Nanobody design against a BLUF domain-containing protein

Target, a BLUF domain-containing protein from Pseudomonadota: MDMSDLACWMYISRATILREDADQAIDAIVAVSRPRNAALQITGALVFSGDSFAQAIEGPAEAVAELRALIARDMRHAELMTVADGEQSSRDFASWSLAYSGTAHFVAREIERIRAAIHSEPYHSQRDLRRLLGELSS

Starting nanobody, numbered sequentially along the chain: EVKLVESGGGLVQPGGSLRLSCAASGSNSNLIEMGWYRQTPGKQRDLVADISIFGFIFYGDSVKGRFTISRDNTKNTVYLQMNSLKPEDTAVYYCYGETRSGQTYWGQGTQVTVSS

A model of the two together, with the target as the first chain:
């Protein structure tokens, strides 16, 4: 695949999963997503903070668009907000992974700060979410 | 299993300084977040400050500008430098930490008393 066809999409959403069901639900998401995303040449990172999801996906434009549509209708979250989309020149992630699942304060605070700033500081929000996902993936 | 051990508490006069330390030990050194709570008798624990393994820092409103949290990831140790101490800072200070999988651990606490 030519790197000029590489697309990305990043979003934040609110989880609708009950806290006591979270571990099982996250395991189910990963079990489906890891092989599907590998087959579609999708790389990226998923984060779950207990109350929110955040994710970046990158890959062939048609695959990203198809996966974006599946994610948008998934009933395990709501209030989906796009942080970034479009073409990019290179991948930021080597594979697709669950980068974090837990309740650390800094993860929840950073997601909420970015959510609050998407409208007023869109470029900072994109940079900050990409940094958060990258740090948690390493 | 992770064990957290605090040190550095004590008695100090108003306006004075103390430095708290908390060392994490055990089979899992993967603490994605460490920090400090404090508690006075009969009250809930209040969050004082926290710091992630990546350097994200938070301070409670009552300590901003007076306290500084820092972390040495190679030693799995978090520090709290407490300056300009006031009588209302008197409390038991608890270290806490969280693993990447979301498990939380607490220290035994160290007493800080600010009194003339």
């Amino acid at each position: 695949m030519d790197m000029s066809d590489l697309a990305c999409w990043m979003y934040i959403s609110r989880a609708t999963i009950l806290r006591e069901d979270a571990d099982q639900a996250i395991d189910a998401i990963v079990a489906v997503s890891r092989p599907r995303n590998a087959a579609l040449q999708i790389t990226g990172a998923l984060v779950f903070s207990g109350d929110s999801f955040a994710q970046a996906i990158e890959g062939p434009a048609e695959a990203v668009a198809e996966l974006r549509a599946l994610i948008a209708r998934d009933m395990r979250h709501a209030e989906l907000m796009t942080v970034a989309d479009g073409e990019q020149s290179s991948r930021d992630f080597a594979s697709w992974s669950l980068a974090y699942s837990g309740t650390a304060h800094f993860v929840a605070r950073e997601i909420e700060r970015i959510r609050a700033a998407i409208h007023s500081e869109p470029y900072h929000s994109q940079r900050d979410l990409r940094r958060l996902l990258g740090e948690l993936s390493s | 299993e992770v064990k957290l051990v605090e040190s550095g508490g004590g008695l100090v006069q108003p306006g004075g300084s103390l430095r708290l330390s908390c060392a994490a030990s055990g089979s899992n050194s993967n603490l994605i977040e460490m920090g400090w709570y404090r508690q006075t008798p009969g009250k809930q624990r209040d969050l004082v400050a926290d710091i992630s393994i990546f350097g994200f820092i938070f301070y409670g409103d009552s300590v901003k500008g007076r306290f500084t949290i820092s972390r040495d990831n190679t030693k799995n140790t978090v520090y709290l430098q407490m300056n300009s101490l006031k009588p209302e800072d008197t409390a038991v200070y608890y270290c806490y930490g969280e693993t990447r999988s979301g498990q939380t651990y607490w220290g035994q606490g160290t007493q800080v008393t600010v009194s003339s």

All structures and binding outcomes here were computed, and none was tested by experiment.

Mutant 1. I32L, built from the starting design, was predicted to be the weaker binder. In CDR1, I32 had lain against target loop residue Y100 and helix residue F106, whereas leucine reached only F106. Nearby, binder E33 lost its hydrogen bonds to target H105, while binder E98 gained bonds to that histidine and the backbone of binder F54 bonded to target R131. Moving the side chain's branch point may have unsettled the fit in this background.

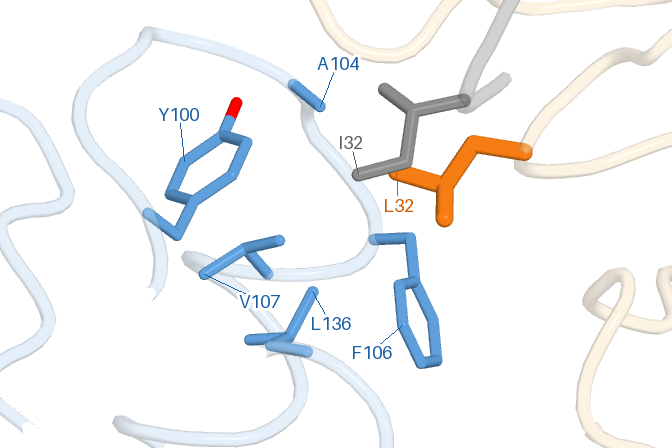
I32L beside target Y100 and F106, with the old side chain gray, the new one orange and target residues blue. Throughout, dashed lines are the polar contacts of just the one model drawn; a bond that most other predictions lack is treated as absent in the text.

Mutant 2. I32H/E33T gave a large loss in predicted affinity, and no reliable complex emerged. Binder E33 had hydrogen-bonded to the backbone of target H105 and F106, where a carboxylate suits the exposed amides at the start of a helix. Threonine is shorter and uncharged, and histidine made position 32 more polar, so either could have been responsible.

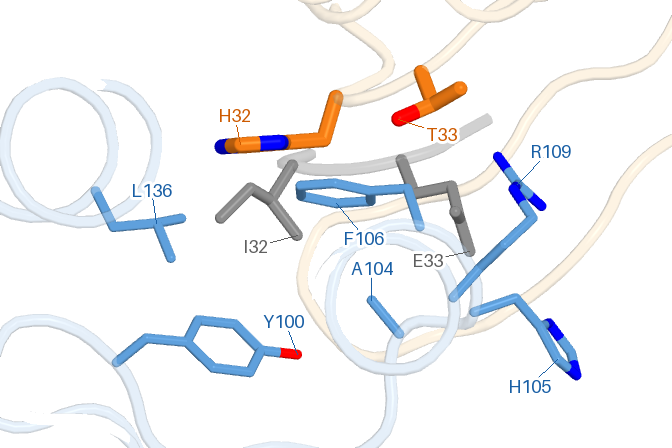
I32H/E33T with target Y100, A104, H105 and F106.

Mutant 3. F54H was modelled to bind much less strongly than the starting design. The CDR2 phenylalanine had rested on target helix residues F106, E135 and L136, and with histidine the binder could not be placed with confidence. This largely nonpolar patch probably needed a hydrophobic ring more than a smaller, polar one.

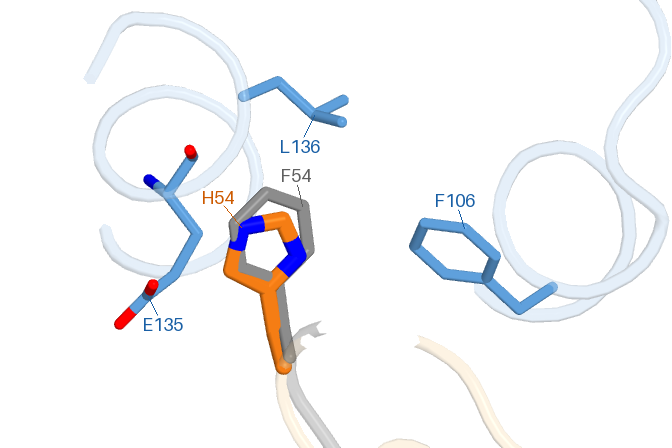
F54H with target F106, E135 and L136.

Mutant 4. Following F54H/F58W, the nanobody was expected to bind far less tightly, again without a dependable pose. In CDR2, F58 had lain against target R109, a pairing typical of aromatic rings and arginine. Tryptophan did not rescue F54H, but since that mutation was so damaging alone, little could be learned about position 58.

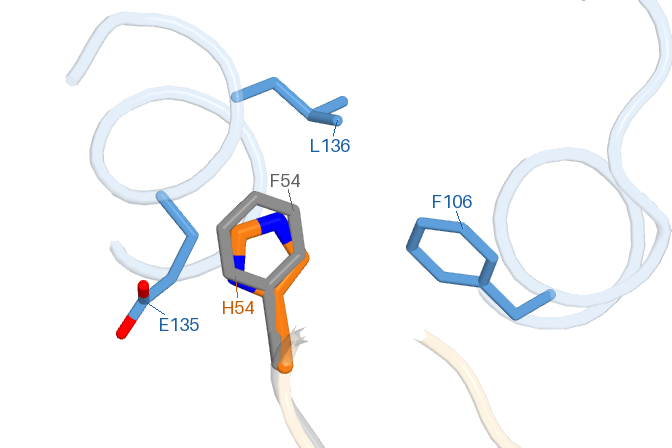
F54H in the double mutant, laid onto the earlier design's pose, with target F106, E135 and L136.

Mutant 5. E33H/S52V badly hurt predicted binding and left the pose uncertain. Histidine removed the carboxylate that had held the target backbone at H105 and F106. Valine added a branched side chain in CDR2, where the small S52 had sat against target F106. Lost hydrogen bonds and crowding were both plausible causes.

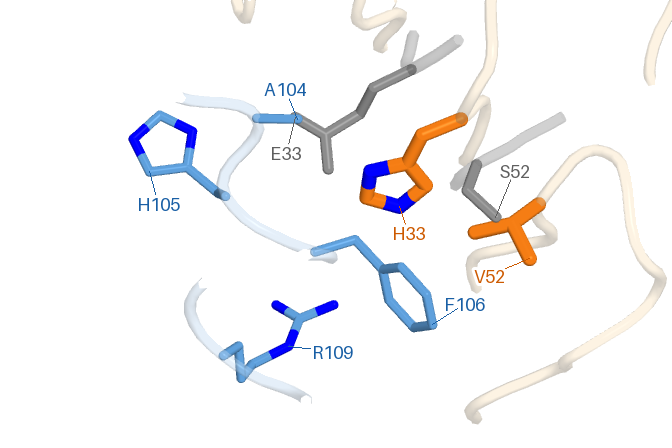
E33H/S52V with target A104, H105, F106 and R109.

Mutant 6. S52T/F54N sharply reduced computed affinity, with no trustworthy binding mode. Both original residues had touched target F106. Threonine added only a methyl group, while asparagine removed the ring that also covered target E135 and L136. Given the result for F54H, a polar residue at 54 was the likelier problem.

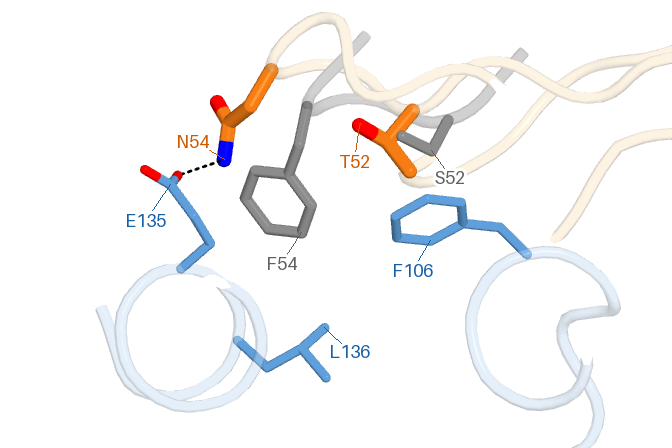
S52T/F54N with target F106, E135 and L136.

Mutant 7. I32R/S101L was predicted to be a much weaker binder than the starting design and could not be positioned reliably. Arginine put a long, charged side chain where isoleucine had met the rings of target Y100 and F106. Binder S101, in CDR3, had only grazed the target's own S101, so position 32 was the stronger suspect, although it was not isolated.

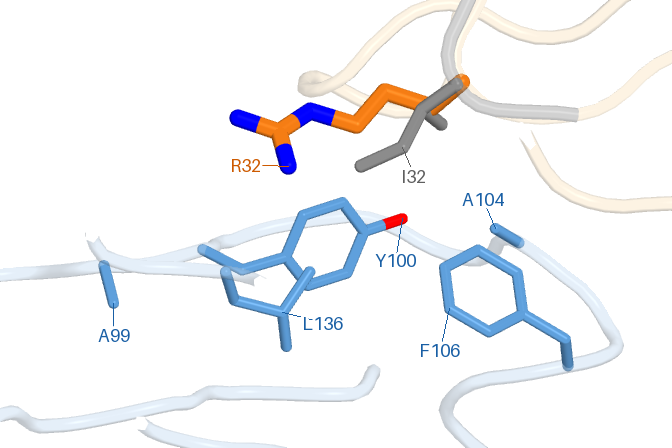
I32R in the double mutant, laid onto the earlier design's pose, with target Y100, A104 and F106.

Mutant 8. E98H gave a gain in predicted affinity and became the best design so far. The CDR3 glutamate had hydrogen-bonded to target loop residues Y100, T103 and A104. Histidine gave up those bonds but still lay against T103 and A104. Target H105 lost side-chain hydrogen bonds to binder E33 and Y96 and gained packing from binder L47 and D50. The glutamate's bonds may not have repaid the cost of partly burying its charge.

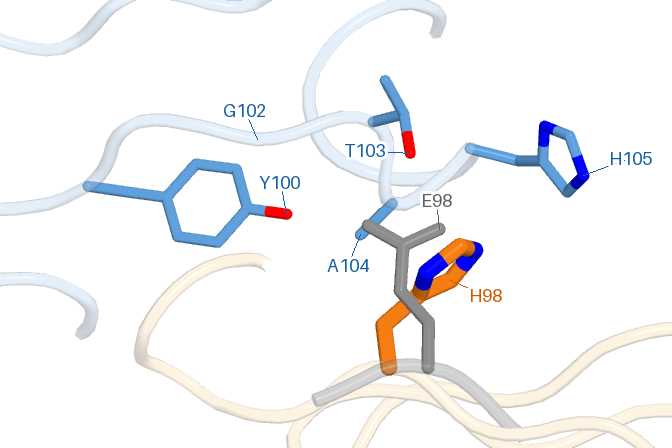
E98H with target Y100, T103, A104 and H105.

Mutant 9. S52M, added to E98H, was modelled to bind far less strongly, and no convincing complex formed. Serine had fitted directly against target F106, a ring already surrounded by binder I32, F54 and F56. There was probably too little room for methionine.

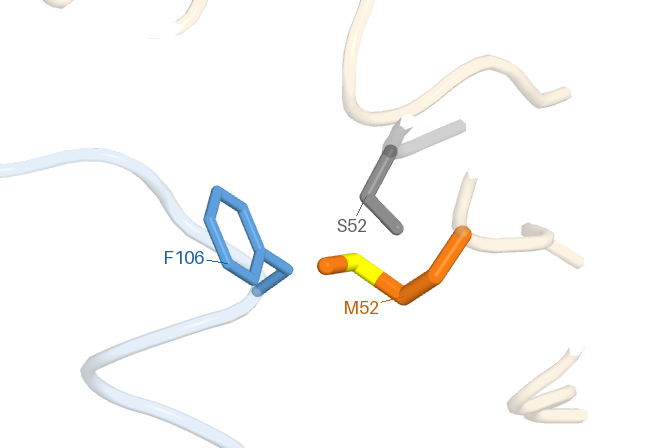
S52M with target F106.

Mutant 10. Following H98V, the nanobody was expected to bind about as tightly as the best design so far, which kept H98. Valine retained the contact with target A104 but not T103, and binder D50 no longer packed against target H105. This suggested that the earlier gain had owed more to removing glutamate than to any special property of histidine.

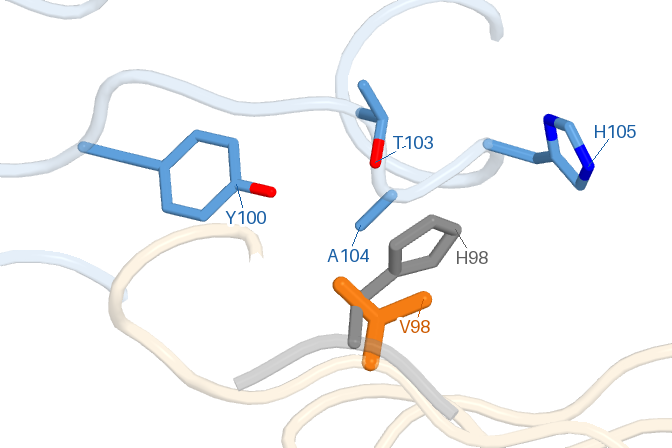
H98V with target T103, A104 and H105.

Mutant 11. S52T/Y96F was roughly neutral for predicted binding and was not kept. Threonine touched target F106 as serine had, and phenylalanine in CDR3 lay against target H105 as tyrosine had. Binder Y37 replaced D50 in packing on H105. The hydroxyl of Y96 had already lost its hydrogen bond with E98H, which may explain why it seemed dispensable.

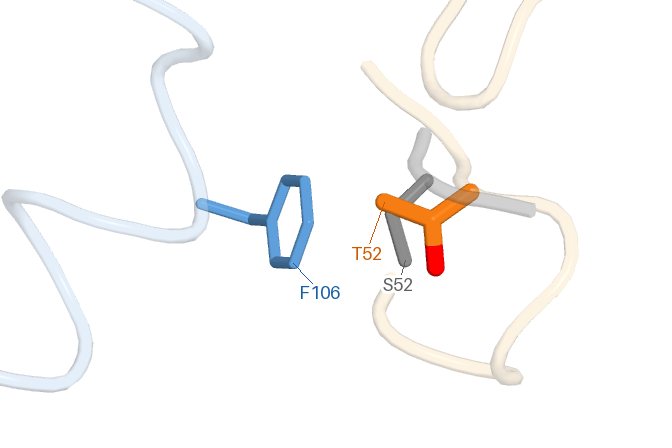
S52T with target F106.

Mutant 12. N28I/F56Y enhanced computed affinity, and both mutations joined E98H in the best design so far. In CDR2, Y56 kept the phenylalanine's packing on target F106 and E110, and also reached target E135 and hydrogen-bonded to it. A hydroxyl suits this acidic edge of the hydrophobic patch. Position 28 in CDR1 made no consistent contact before or after, so tyrosine was the more apparent explanation, though neither mutation was tried alone.

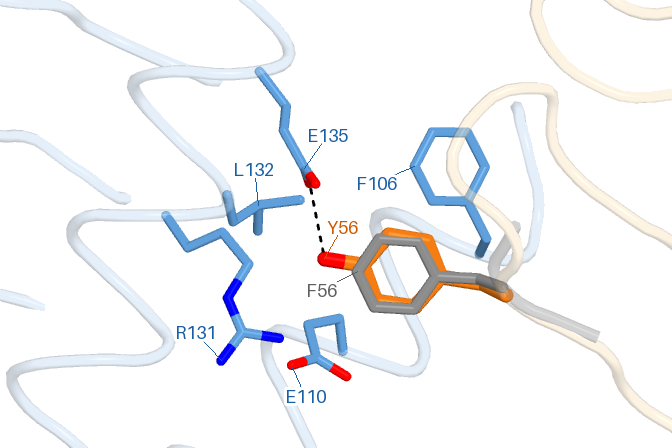
F56Y with target F106, E110 and E135.

Mutant 13. Y56K/Y96H was predicted to be much weaker than the best design so far. Lysine still touched target F106 but lost E110 and E135, forming no salt bridge with either despite its charge. Histidine at 96 only brushed target H105, where tyrosine had packed. Thinner contact at both sites could have contributed.

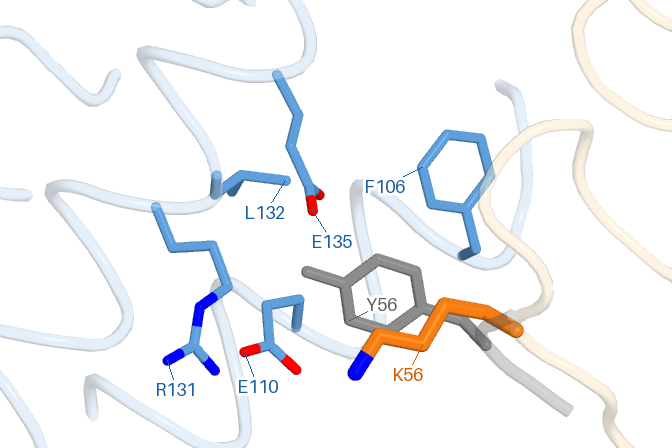
Y56K with target F106, E110 and E135.

Mutant 14. I32V/E33S caused a large drop in predicted affinity. Valine kept target F106 but lost Y100. Serine also touched only F106, giving up the glutamate's packing on target A104 and H105, its backbone hydrogen bonds, and the salt bridge it had by then formed with target R109. Binder D50 lost its salt bridge to R109 too. Both new side chains were probably too short for their sites.

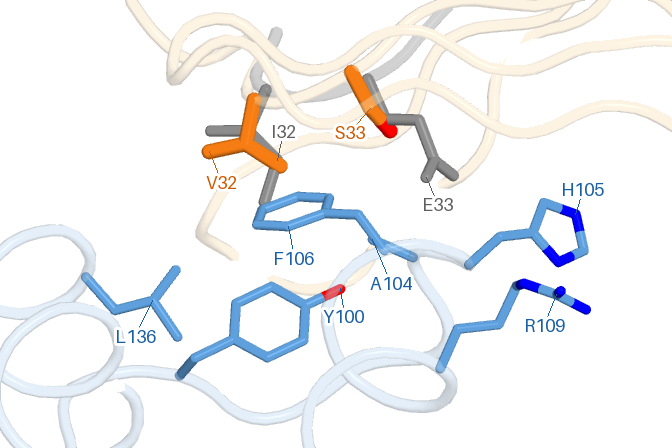
I32V/E33S with target Y100, H105, F106 and R109.

Mutant 15. I32V/Y56S was modelled to bind far less strongly than the best design so far. Valine again missed target Y100, and serine made no lasting contact where tyrosine had covered target F106, E110 and E135. Binder D50 also stopped packing on target H105. A new hydrogen bond from binder R100 to the backbone of target E135 did not compensate. A hydroxyl at 56 appeared to be of little use without the ring to carry it.

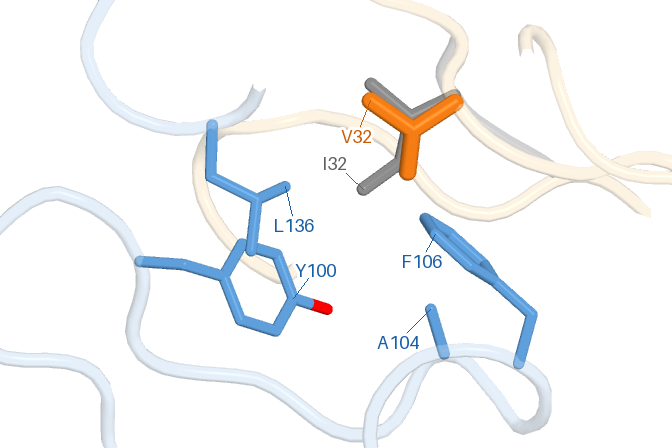
I32V with target Y100 and F106.

Mutant 16. Following I32L/H98L, the nanobody was expected to bind more tightly, and both mutations were carried forward. Unlike in mutant 1, L32 touched both target Y100 and F106, while L98 rested on target A104 and gave up T103. Binder R100, in CDR3, gained packing on target Y100 and a hydrogen bond to the backbone of target A99. Binder D50 now hydrogen-bonded to target H105, which lost its contacts with binder Y37 and L47, and binder E33 no longer packed on F106. Since I32L had been unfavorable beside E98, its effect may have depended on its neighbors, but the two leucines' contributions were not separated.

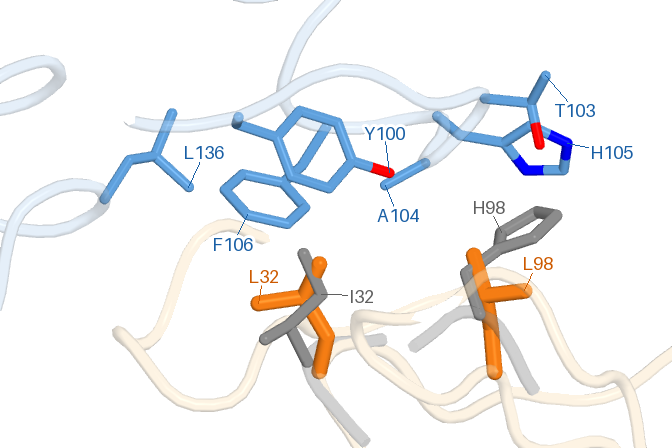
I32L/H98L with target Y100, T103, A104 and F106.

Mutant 17. S52L/Y56F severely hurt predicted binding and gave no reliable pose. Phenylalanine removed the hydroxyl that had bonded to target E135, from a side chain that also packed on target F106, E110 and L132. Earlier designs had bound in the models with F56, however, so crowding of target F106 by leucine, as suspected for S52M, was the likelier cause.

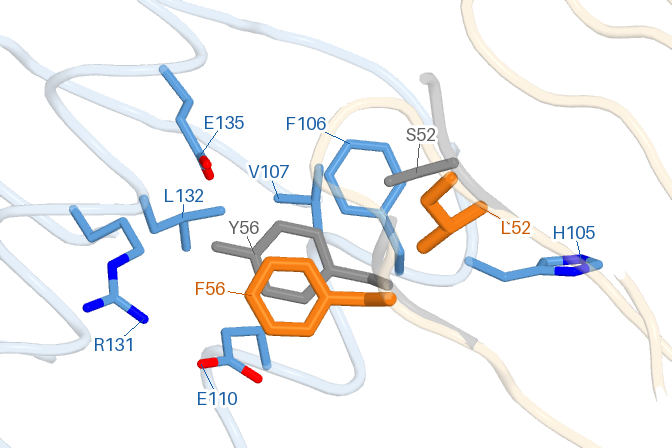
S52L/Y56F, laid onto the earlier design's pose, with target F106, E110, L132 and E135.

Mutant 18. L32N/Y56F greatly reduced computed affinity, and the binder's position was again uncertain. Besides removing the hydroxyl that had bonded to target E135, it placed a polar amide where leucine had met target Y100 and F106. That echoed the results with histidine and arginine at 32, although each of these came with a second mutation.

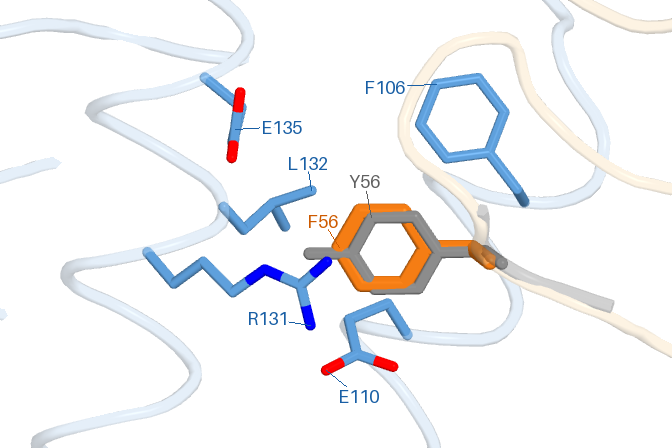
Y56F with target F106, E110, L132 and E135.

The best design overall was mutant 16, carrying N28I/I32L/F56Y/E98L relative to the start. It was predicted to bind far better than the starting nanobody, with a confidently modelled interface.

Final sequence: EVKLVESGGGLVQPGGSLRLSCAASGSISNLLEMGWYRQTPGKQRDLVADISIFGYIFYGDSVKGRFTISRDNTKNTVYLQMNSLKPEDTAVYYCYGLTRSGQTYWGQGTQVTVSS

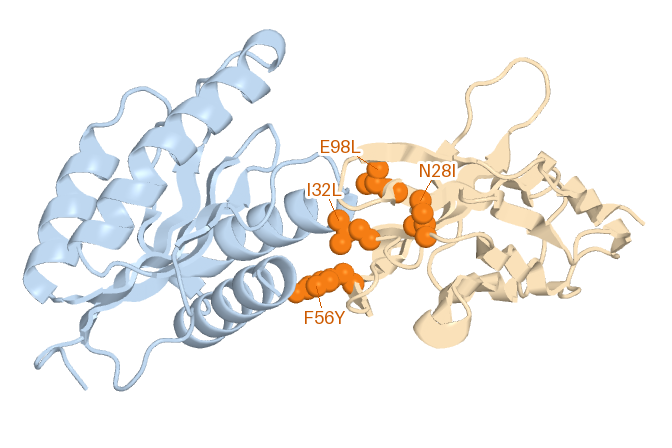
The final complex, with the target pale blue, the binder pale orange and side chains that differ from the start as orange spheres.

The predictions favored a binder that enclosed target F106 with close-fitting, mostly hydrophobic side chains. That meant leucine or isoleucine at 32, also reaching target Y100; serine, or possibly threonine, at 52; phenylalanine at 54, extending to target L136; and an aromatic ring at 56, preferably tyrosine bonding to target E135. At 98, facing target A104, histidine, valine and leucine all featured in better-scoring designs than glutamate did.

Polar contacts surrounded this core. Binder E33 held the target backbone at H105 and F106, and every mutant that replaced it fared much worse. Binder D50 paired with target H105 and R109, F58 lay against R109, and R100 bonded to the target backbone at A99 and L136, although the need for these last three residues was not established. The predictions argued most directly against histidine at 54 and methionine at 52. On the weaker evidence of double mutants, they also disfavored other bulky residues at 52, asparagine at 54, polar or shorter side chains at 32, and losing the ring at 56.